The target is an MGMT family protein.

Target sequence: MIVLTSRGFRRAREGDYLEAIKALLLLIPIGKVVSYDDIARLLGLHPRVLGRILAKNEDAPIVPCHRVVRKSGGLGGYSIHGGVRVKKRLLELEGVRLDARGRVRPECFVSLRKKLL

Starting antibody Fv, each chain numbered sequentially: VH: EVQLQESGPSLVKPSQTLSLTCSVTGDSITDDSFSWIRKFPGNKLEYMGYIIFSGILDYHPSLKSRISITRDTSKNQYYLQLNSVTTEDTATYYCARDGEGYWGQGTSVTVSS VL: DIVLTQSPATLSVTPGDSVSLSCRASQSLDGYFHWYQQKSHESPRLLIKYASTLASGIPSRFSGSGSGTDFTLSINSVETEDFGMYFCQQVFIYPSTFGGGTKLEIK

Predicted structure:
């Protein structure tokens, strides 16, 4: 990813990826989720990097990193106090449906690639 | 504890397809990302491609036309196919849990007439 | 692709010496970088993850430092079991890439 600055172009650093991710998270509708891999592949990041970058989101829950889950429906981690229990509660309040095992149901997923492309 | 084991033929003829299996224990392949990496004679390592927990995959651009990575979630295995092999594909092939340093033992594959 | 350049290619030392291995990246990695050891006929063994975090079960004589483009693996008082190949890997941008390796050998 290339960043335009007042002094020209440079390659993106971790902080630039965090800002891009925050912008993408704002496209996830209330009541919907996206997978970690949808965002990572969209940005060209190596697998597992996304979770480490997302943990640095200081604007949660306003920037909705709680709407990022595993493709299996598993909730993954959450950096806000209360951890995964808070993430689950936020998703339930937004109308996201969970199965008996606490996994997000498939119909709640959206694709950011399809929304942007 | 995560364990990975490669299996497949040690000798393949030029122009044939190399097929390898990675058996994973202690983790589900739908919960993580896994990759194929090979080490050439002379110690050069090449990241061949990966499959992530959603089933989405990507390949090294130099291999894109002849590589296939697939999985069987019921057997907790993933597979490498490399078509149209040449002697330059002679290497030790590893499966690995991506980014966390769990590598299989490796399987040596020789491509020779 | 991100190029990793390891130096030196070979390092000959006596047990008890302290050594440093270098890996330089063609662009900033923000610490998304690993070090591996590989002995003859063995699989690679993770030593240092994310530039500076010691992997589980690795002796404290190993340490990693650096950020951005310049990374160093240090071995304080080399032991006979430490001889072998050392590889660096970047895990920031797809596709992941490796350095060419440094051979640590007995003098």
């Amino acid at each position: 990813m290339i960043v335009l600055t007042s002094r020209g172009f440079r390659r993106a650093r971790e902080g630039d990826y965090l800002e891009a991710i925050k912008a993408l998270l704002l496209l996830i509708p209330i009541g919907k989720v996206v997978s970690y891999d949808d965002i990572a592949r969209l940005l060209g990041l190596h697998p597992r990097v996304l979770g480490r970058i997302l943990a640095k989101n200081e604007d949660a829950p306003i920037v909705p990193c709680h709407r990022v889950v595993r493709k299996s429906g598993g909730l993954g981690g959450y950096s806000i106090h209360g951890g995964v229990r808070v993430k689950k509660r936020l998703l339930e309040l937004e109308g996201v449906r969970l199965d008996a095992r606490g996994r997000v149901r498939p119909e709640c997923f959206v694709s950011l690639r399809k929304k942007l492309l | 504890e995560v364990q990975l084991q490669e299996s497949g033929p040690s000798l393949v003829k030029p122009s044939q397809t190399l097929s390898l299996t990675c058996s994973v224990t202690g983790d589900s392949i739908t919960d993580d990302s896994f990759s194929w990496i090979r080490k050439f004679p002379g110690n050069k390592l090449e990241y061949m491609g990966y499959i992530i927990f959603s089933g989405i995959l990507d390949y090294h651009p130099s291999l894109k036309s002849r590589i296939s990575i697939t999985r069987d979630t019921s057997k907790n295995q993933y597979y490498l196919q490399l078509n149209s092999v040449t002697t330059e594909d002679t290497a030790t092939y590893y499966c690995a849990r991506d980014g966390e340093g769990y590598w299989g033992q490796g399987t040596s594959v020789t491509v020779s007439s | 692709d991100i190029v990793l350049t390891q130096s030196p290619a070979t390092l000959s030392v006596t047990p008890g010496d302290s050594v440093s291995l270098s890996c330089r990246a063609s662009q900033s990695l923000d610490g998304y970088f690993h070090w591996y050891q590989q002995k003859s006929h063995e699989s690679p063994r993770l030593l240092i993850k994310y530039a500076s975090t010691l992997a589980s079960g690795i002796p404290s004589r190993f340490s990693g430092s650096g950020s951005g483009t310049d990374f160093t693996l240090s071995i304080n008082s080399v032991e006979t079991e430490d001889f072998g190949m050392y590889f660096c890997q970047q895990v920031f941008i797809y596709p992941s890439t490796f350095g060419g390796g440094t051979k640590l050998e007995i003098k």

All structures and binding changes here are computed predictions, unconfirmed by measurement.

The first trial makes light V91S in CDR-L3. The starting antibody has no reliable placement on the target, so the valine's contacts are unknown. Swapping in serine is predicted to leave a weaker binder. The variant cannot be placed reliably either, so no contact explains the drop.

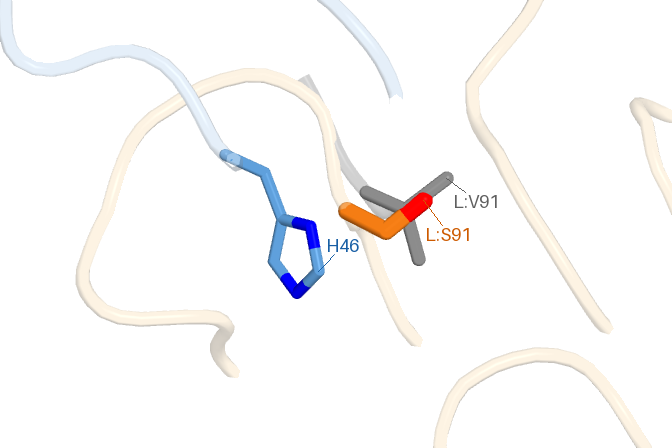
Light V91S near target H46, with the old side chain gray, the new one orange and target residues blue. Each close-up shows one of several predicted models, with close polar atoms joined by dashes; the description keeps to bonds found in a majority of the models.

Next door, light F92H trades a phenyl ring for a smaller, more polar one. The computed call is that binding is down. The pose remains uncertain, leaving the reason open, and the phenylalanine stays.

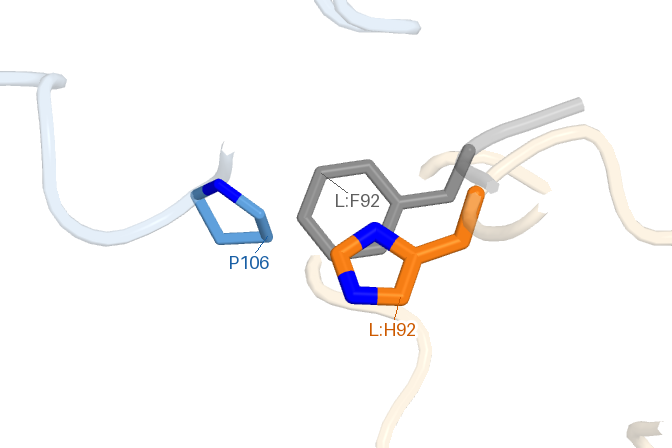
Light F92H with target P106, the old binder overlaid on the new pose.

Trial 3 replaces two acidic residues, with heavy D31Q in CDR-H1 and heavy D98W in CDR-H3. Against the parent sequence, the best design so far, the pair is predicted to make a poorer binder. There are no trustworthy contacts to interpret, and both are dropped.

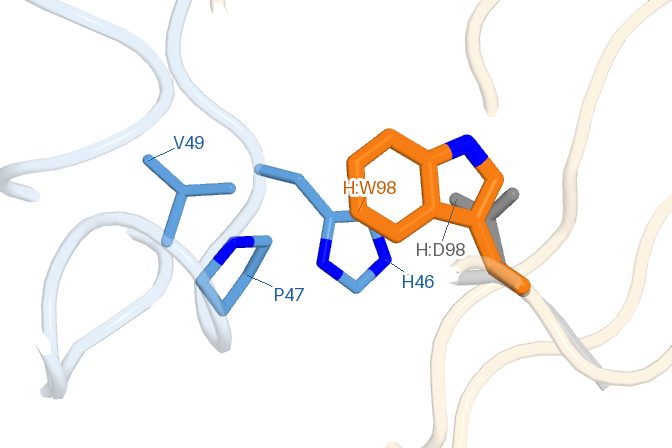
Heavy D98W with target H46, P47 and V49.

Trial 4 removes two aromatic rings, through light Y50R in CDR-L2 and light F92M. With these mutations, the modelled association seems to deteriorate. Again no settled pose shows why, and neither is kept.

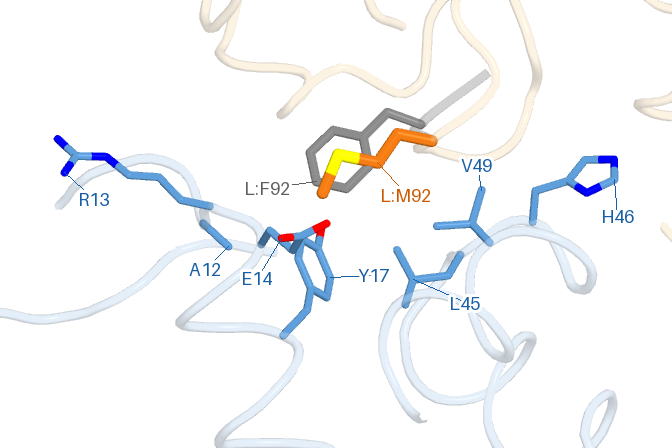
Light F92M with target residues including Y17, L45 and H46.

Trial 5 pairs heavy I56T, adding a hydroxyl in CDR-H2, with light Y32F, removing one in CDR-L1. Following these changes, the target is expected to be bound worse than by the parent sequence. The cause is unclear, and the starting sequence stands.

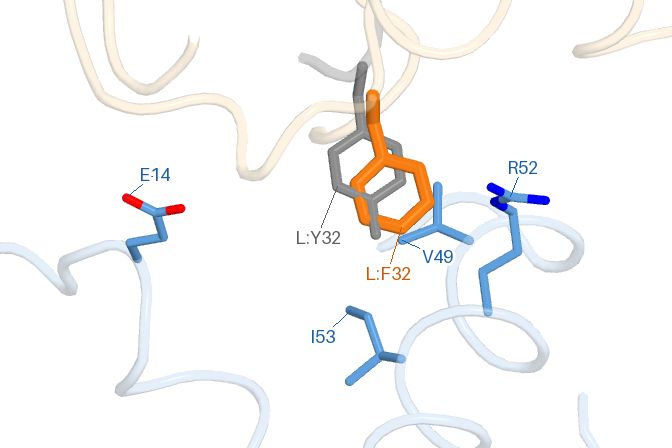
Light Y32F with target E14, V49, R52 and I53.

Trial 6 changes two isoleucines whose contacts are unknown, with heavy I56E and light I93L. Swapping these in is predicted to give a stronger binder, and both carry forward. There is now a credible pose. Heavy E56 forms salt bridges with target R41 and K71, despite lying near the negative target D37, while light L93 rests against target Y17 and L45. Charge pairing, hydrophobic fit or both could be responsible.

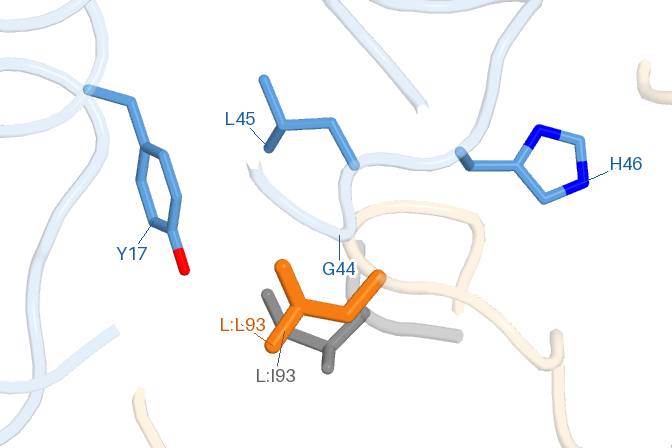
Light I93L with target Y17, G44, L45 and H46.

Trial 7 makes light D30W in CDR-L1, where the aspartate lies against target E14 and hydrogen bonds to its backbone. The prediction is that binding is sharply down. The pose becomes uncertain, perhaps because a bulky indole cannot reproduce that small polar contact. The aspartate stays.

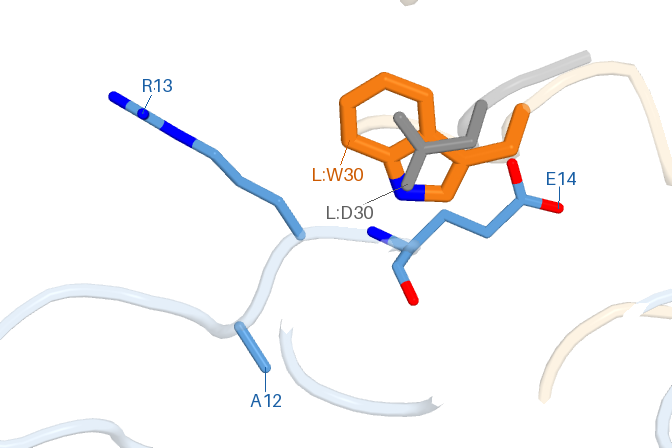
Light D30W with target A12, R13 and E14.

Trial 8 combines heavy F53M and light L93F. Heavy F53, in CDR-H2, lies along target R70, K71 and S72, while light L93 touches target Y17 and L45. Against the parent sequence, predicted binding is about unchanged, and neither mutation is adopted. The methionine only grazes target D37 and K71, and the new phenylalanine retains just target L45. Heavy D31 and E56 also lose bonds to target R70 and K71, respectively. These thinner contacts do not explain the even result.

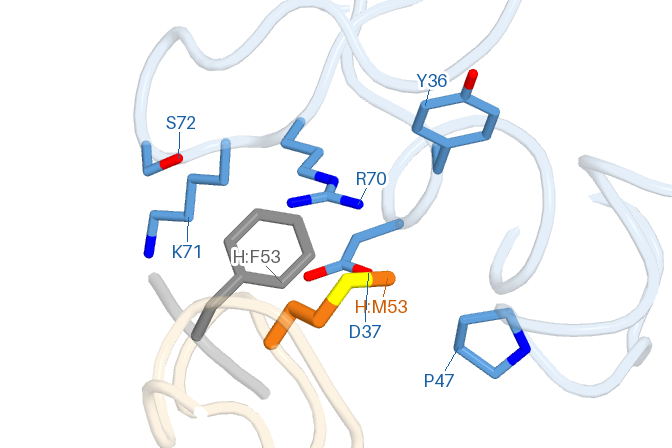
Heavy F53M with target residues including D37, R70, K71 and S72.

Trial 9 makes heavy S54Y and light F92S. Heavy S54 touches target K71. Light F92 nestles against target E14, Y17 and L45 and shares a backbone hydrogen bond with target H46. With this pair, the modelled association seems to deteriorate badly, and both are discarded. No dependable pose survives. Losing the light-chain ring may empty a hydrophobic patch, though crowding by the new tyrosine is also possible.

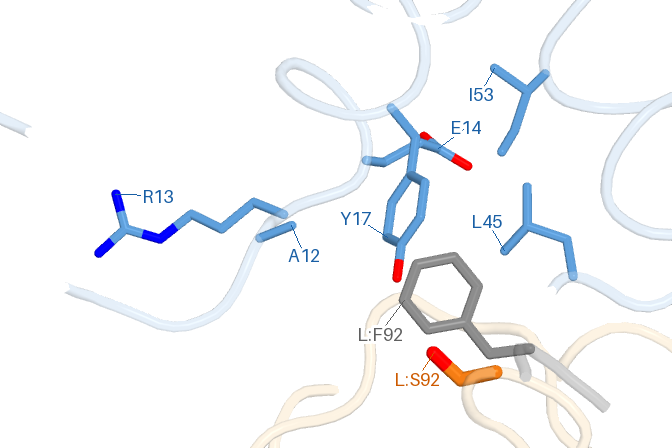
Light F92S with target residues including E14, Y17 and L45.

Trial 10 tries light Y32V and light Y50W. Light Y32 hydrogen bonds to target E14 and contacts target V49, R52 and I53, while light Y50 leans on that same arginine. Following these mutations, the target is expected to be bound far worse, so both tyrosines stay. The antibody can no longer be placed with confidence. Valine lacks tyrosine's reach and hydroxyl, a plausible cost that cannot be separated from the tryptophan's effect.

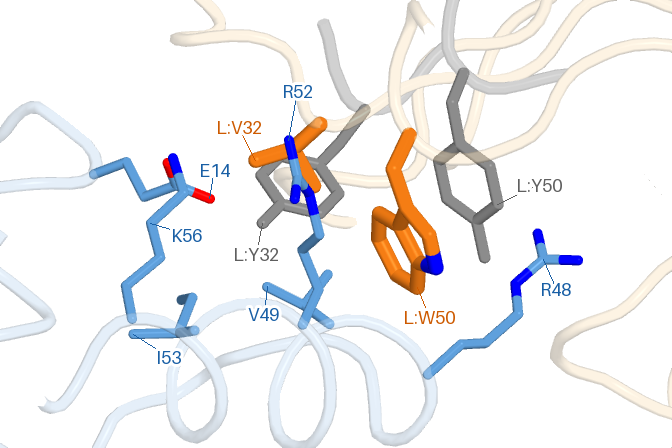
Light Y32V and Y50W with target residues including E14, V49 and R52.

Trial 11 makes heavy S33Y in CDR-H1, where the serine has no consistent target contact. Swapping in tyrosine is predicted to make a stronger binder, which becomes the parent sequence. The ring reaches target P47, and aromatic packing against proline is a likely source of the gain. Elsewhere, heavy D31 gains a hydrogen bond to target S72, while heavy F53 loses its packing against target R70 and light Q27 its hydrogen bond to target R11.

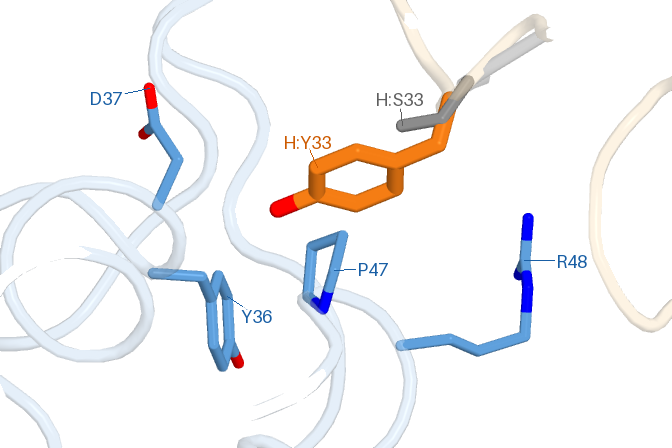
Heavy S33Y with target Y36, D37, P47 and R48.

Trial 12 changes that ring with heavy Y33Q and adds heavy D31K. The aspartate currently hydrogen bonds to target S72 and forms a salt bridge with target R103. The computed call is that binding is down, so neither is kept. Glutamine still touches target P47, but lysine finds no steady partner, and heavy D98 loses its hydrogen bond to target H46. Placing a positive charge near target arginines may hurt, as may losing the ring.

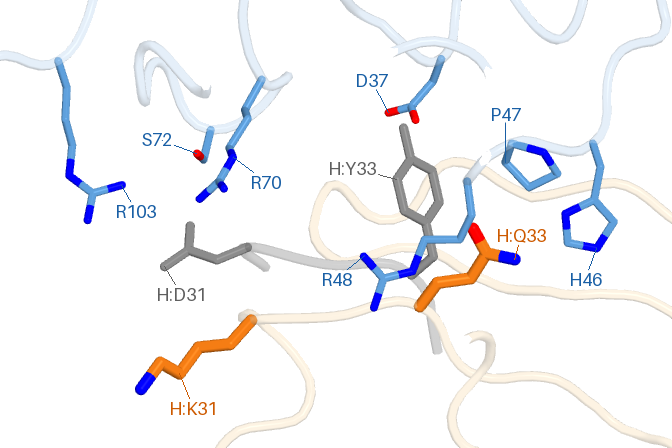
Heavy Y33Q and D31K with target residues including P47, S72 and R103.

Trial 13 makes heavy D58R and heavy D98L. Heavy D58, in CDR-H2, forms a salt bridge with target R41. Heavy D98 hydrogen bonds to target H46 and has a backbone hydrogen bond to target R48. Against the parent sequence, the pair is predicted to make a better binder, and both carry forward.

The new arginine lies against target R41 despite their like charges and hydrogen bonds to the backbone of target L45. The leucine settles against target H46 and R48. Heavy Y50 gains a hydrogen bond to target D37, while heavy E100 loses its packing and salt bridge with target R48. The added packing and hydrogen bonds may outweigh the losses, but neither mutation can be credited alone.

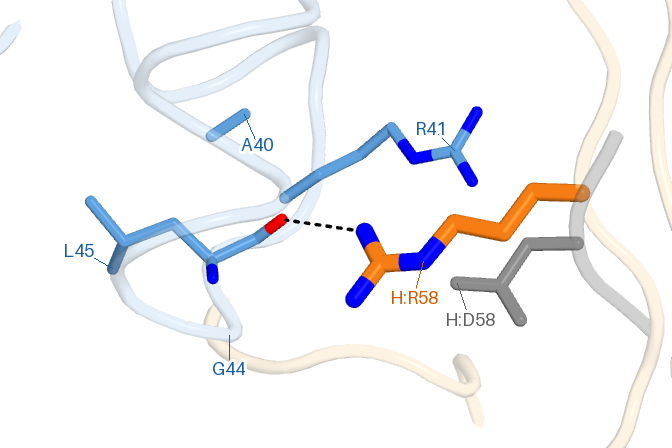
Heavy D58R with target A40, R41, G44 and L45.

Trial 14 makes light S96H in CDR-L3, where the serine just brushes target H46. With histidine, the modelled association seems to deteriorate severely. The pose turns unreliable, possibly because there is too little room for a ring. The serine stays.

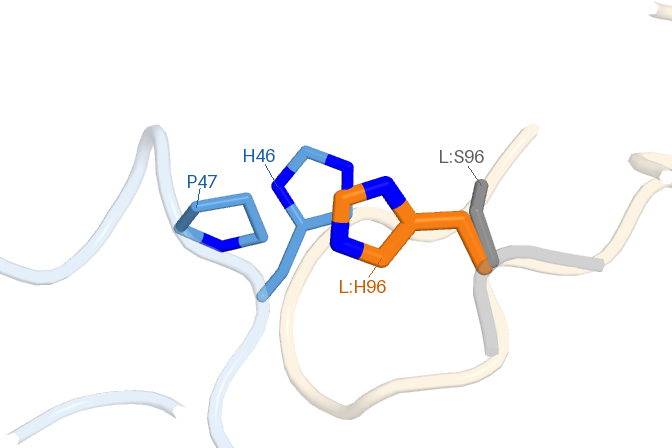
Light S96H overlaid on the parent sequence's pose, with target H46 and P47.

Trial 15 makes light Y94F in the same loop, where the tyrosine shares a backbone hydrogen bond with target G44. Following this mutation, the target is expected to be bound better than by the parent sequence, and it is kept. Phenylalanine preserves the bond and adds packing against target H46. Heavy framework residue Y47 also meets that histidine, and light F92 reaches target V49, although light D30 loses a salt bridge with target R13. Removing the hydroxyl may let this cluster fit more closely.

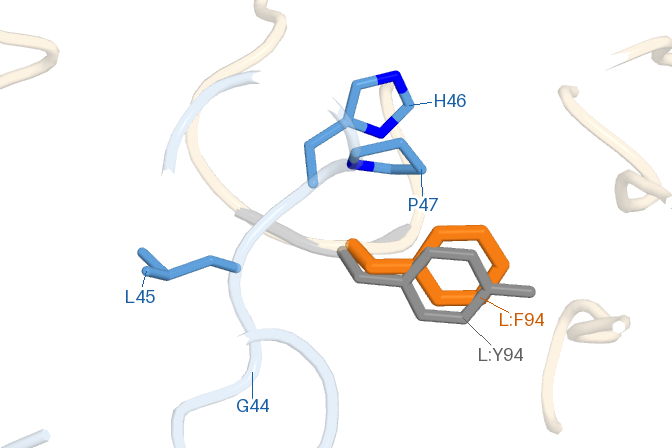
Light Y94F with target G44, L45, H46 and P47.

Trial 16 combines heavy D31Q and light Y50W. The aspartate now forms a salt bridge with target R70 and a hydrogen bond to target S72, while the tyrosine rests on target R52. Swapping in this pair is predicted to leave a much weaker binder, and both are dropped. Tryptophan still touches target R52, but glutamine holds no lasting contact. Heavy Y47 and light F94 lose their packing against target H46, though heavy L98 picks up target R48. The missing negative charge is a plausible cause, but neither mutation is tested alone.

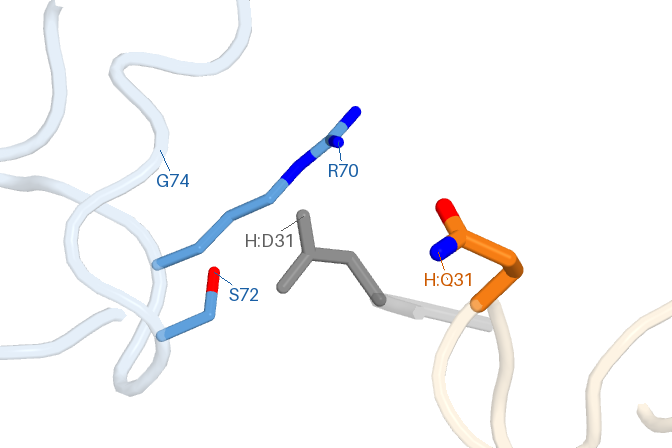
Heavy D31Q with target R70, S72 and G74.

The best design comes from trial 15 and carries heavy S33Y, I56E, D58R and D98L with light I93L and Y94F. It is predicted to bind far better than the start, through a confidently modelled interface.

Final sequence: VH: EVQLQESGPSLVKPSQTLSLTCSVTGDSITDDYFSWIRKFPGNKLEYMGYIIFSGELRYHPSLKSRISITRDTSKNQYYLQLNSVTTEDTATYYCARLGEGYWGQGTSVTVSS VL: DIVLTQSPATLSVTPGDSVSLSCRASQSLDGYFHWYQQKSHESPRLLIKYASTLASGIPSRFSGSGSGTDFTLSINSVETEDFGMYFCQQVFLFPSTFGGGTKLEIK

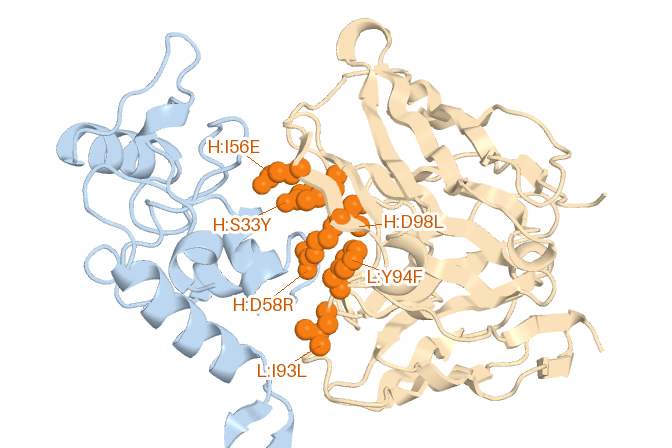
The final complex, with the target pale blue, the binder pale orange and side chains that differ from the start as orange spheres.

The predictions favor aromatic and aliphatic side chains around the target loop from G44 to R48. Heavy Y33, Y47, Y50 and L98, with light V91 and F94, surround target H46 and P47. Light F92 and L93 cover target Y17 and L45, and backbone hydrogen bonds from light F92 and F94 pin the loop.

Around that core, they favor polar partners: acidic heavy D31 for target R70, acidic heavy D32 and E100 for target R48, and hydrogen bonds from light D30 and Y32 to target E14. Long polar side chains appear to suit heavy 56 and 58. In the final model these hydrogen bond to target S35 and L45, and heavy E56 no longer shows its earlier salt bridges.

The changes to avoid, on these predictions, are bulky rings at light 30 or 96 and polar replacements at light 91 or 92. Replacing heavy D31, light Y32 or light Y50 also looks unfavorable, though that evidence comes only from paired mutations.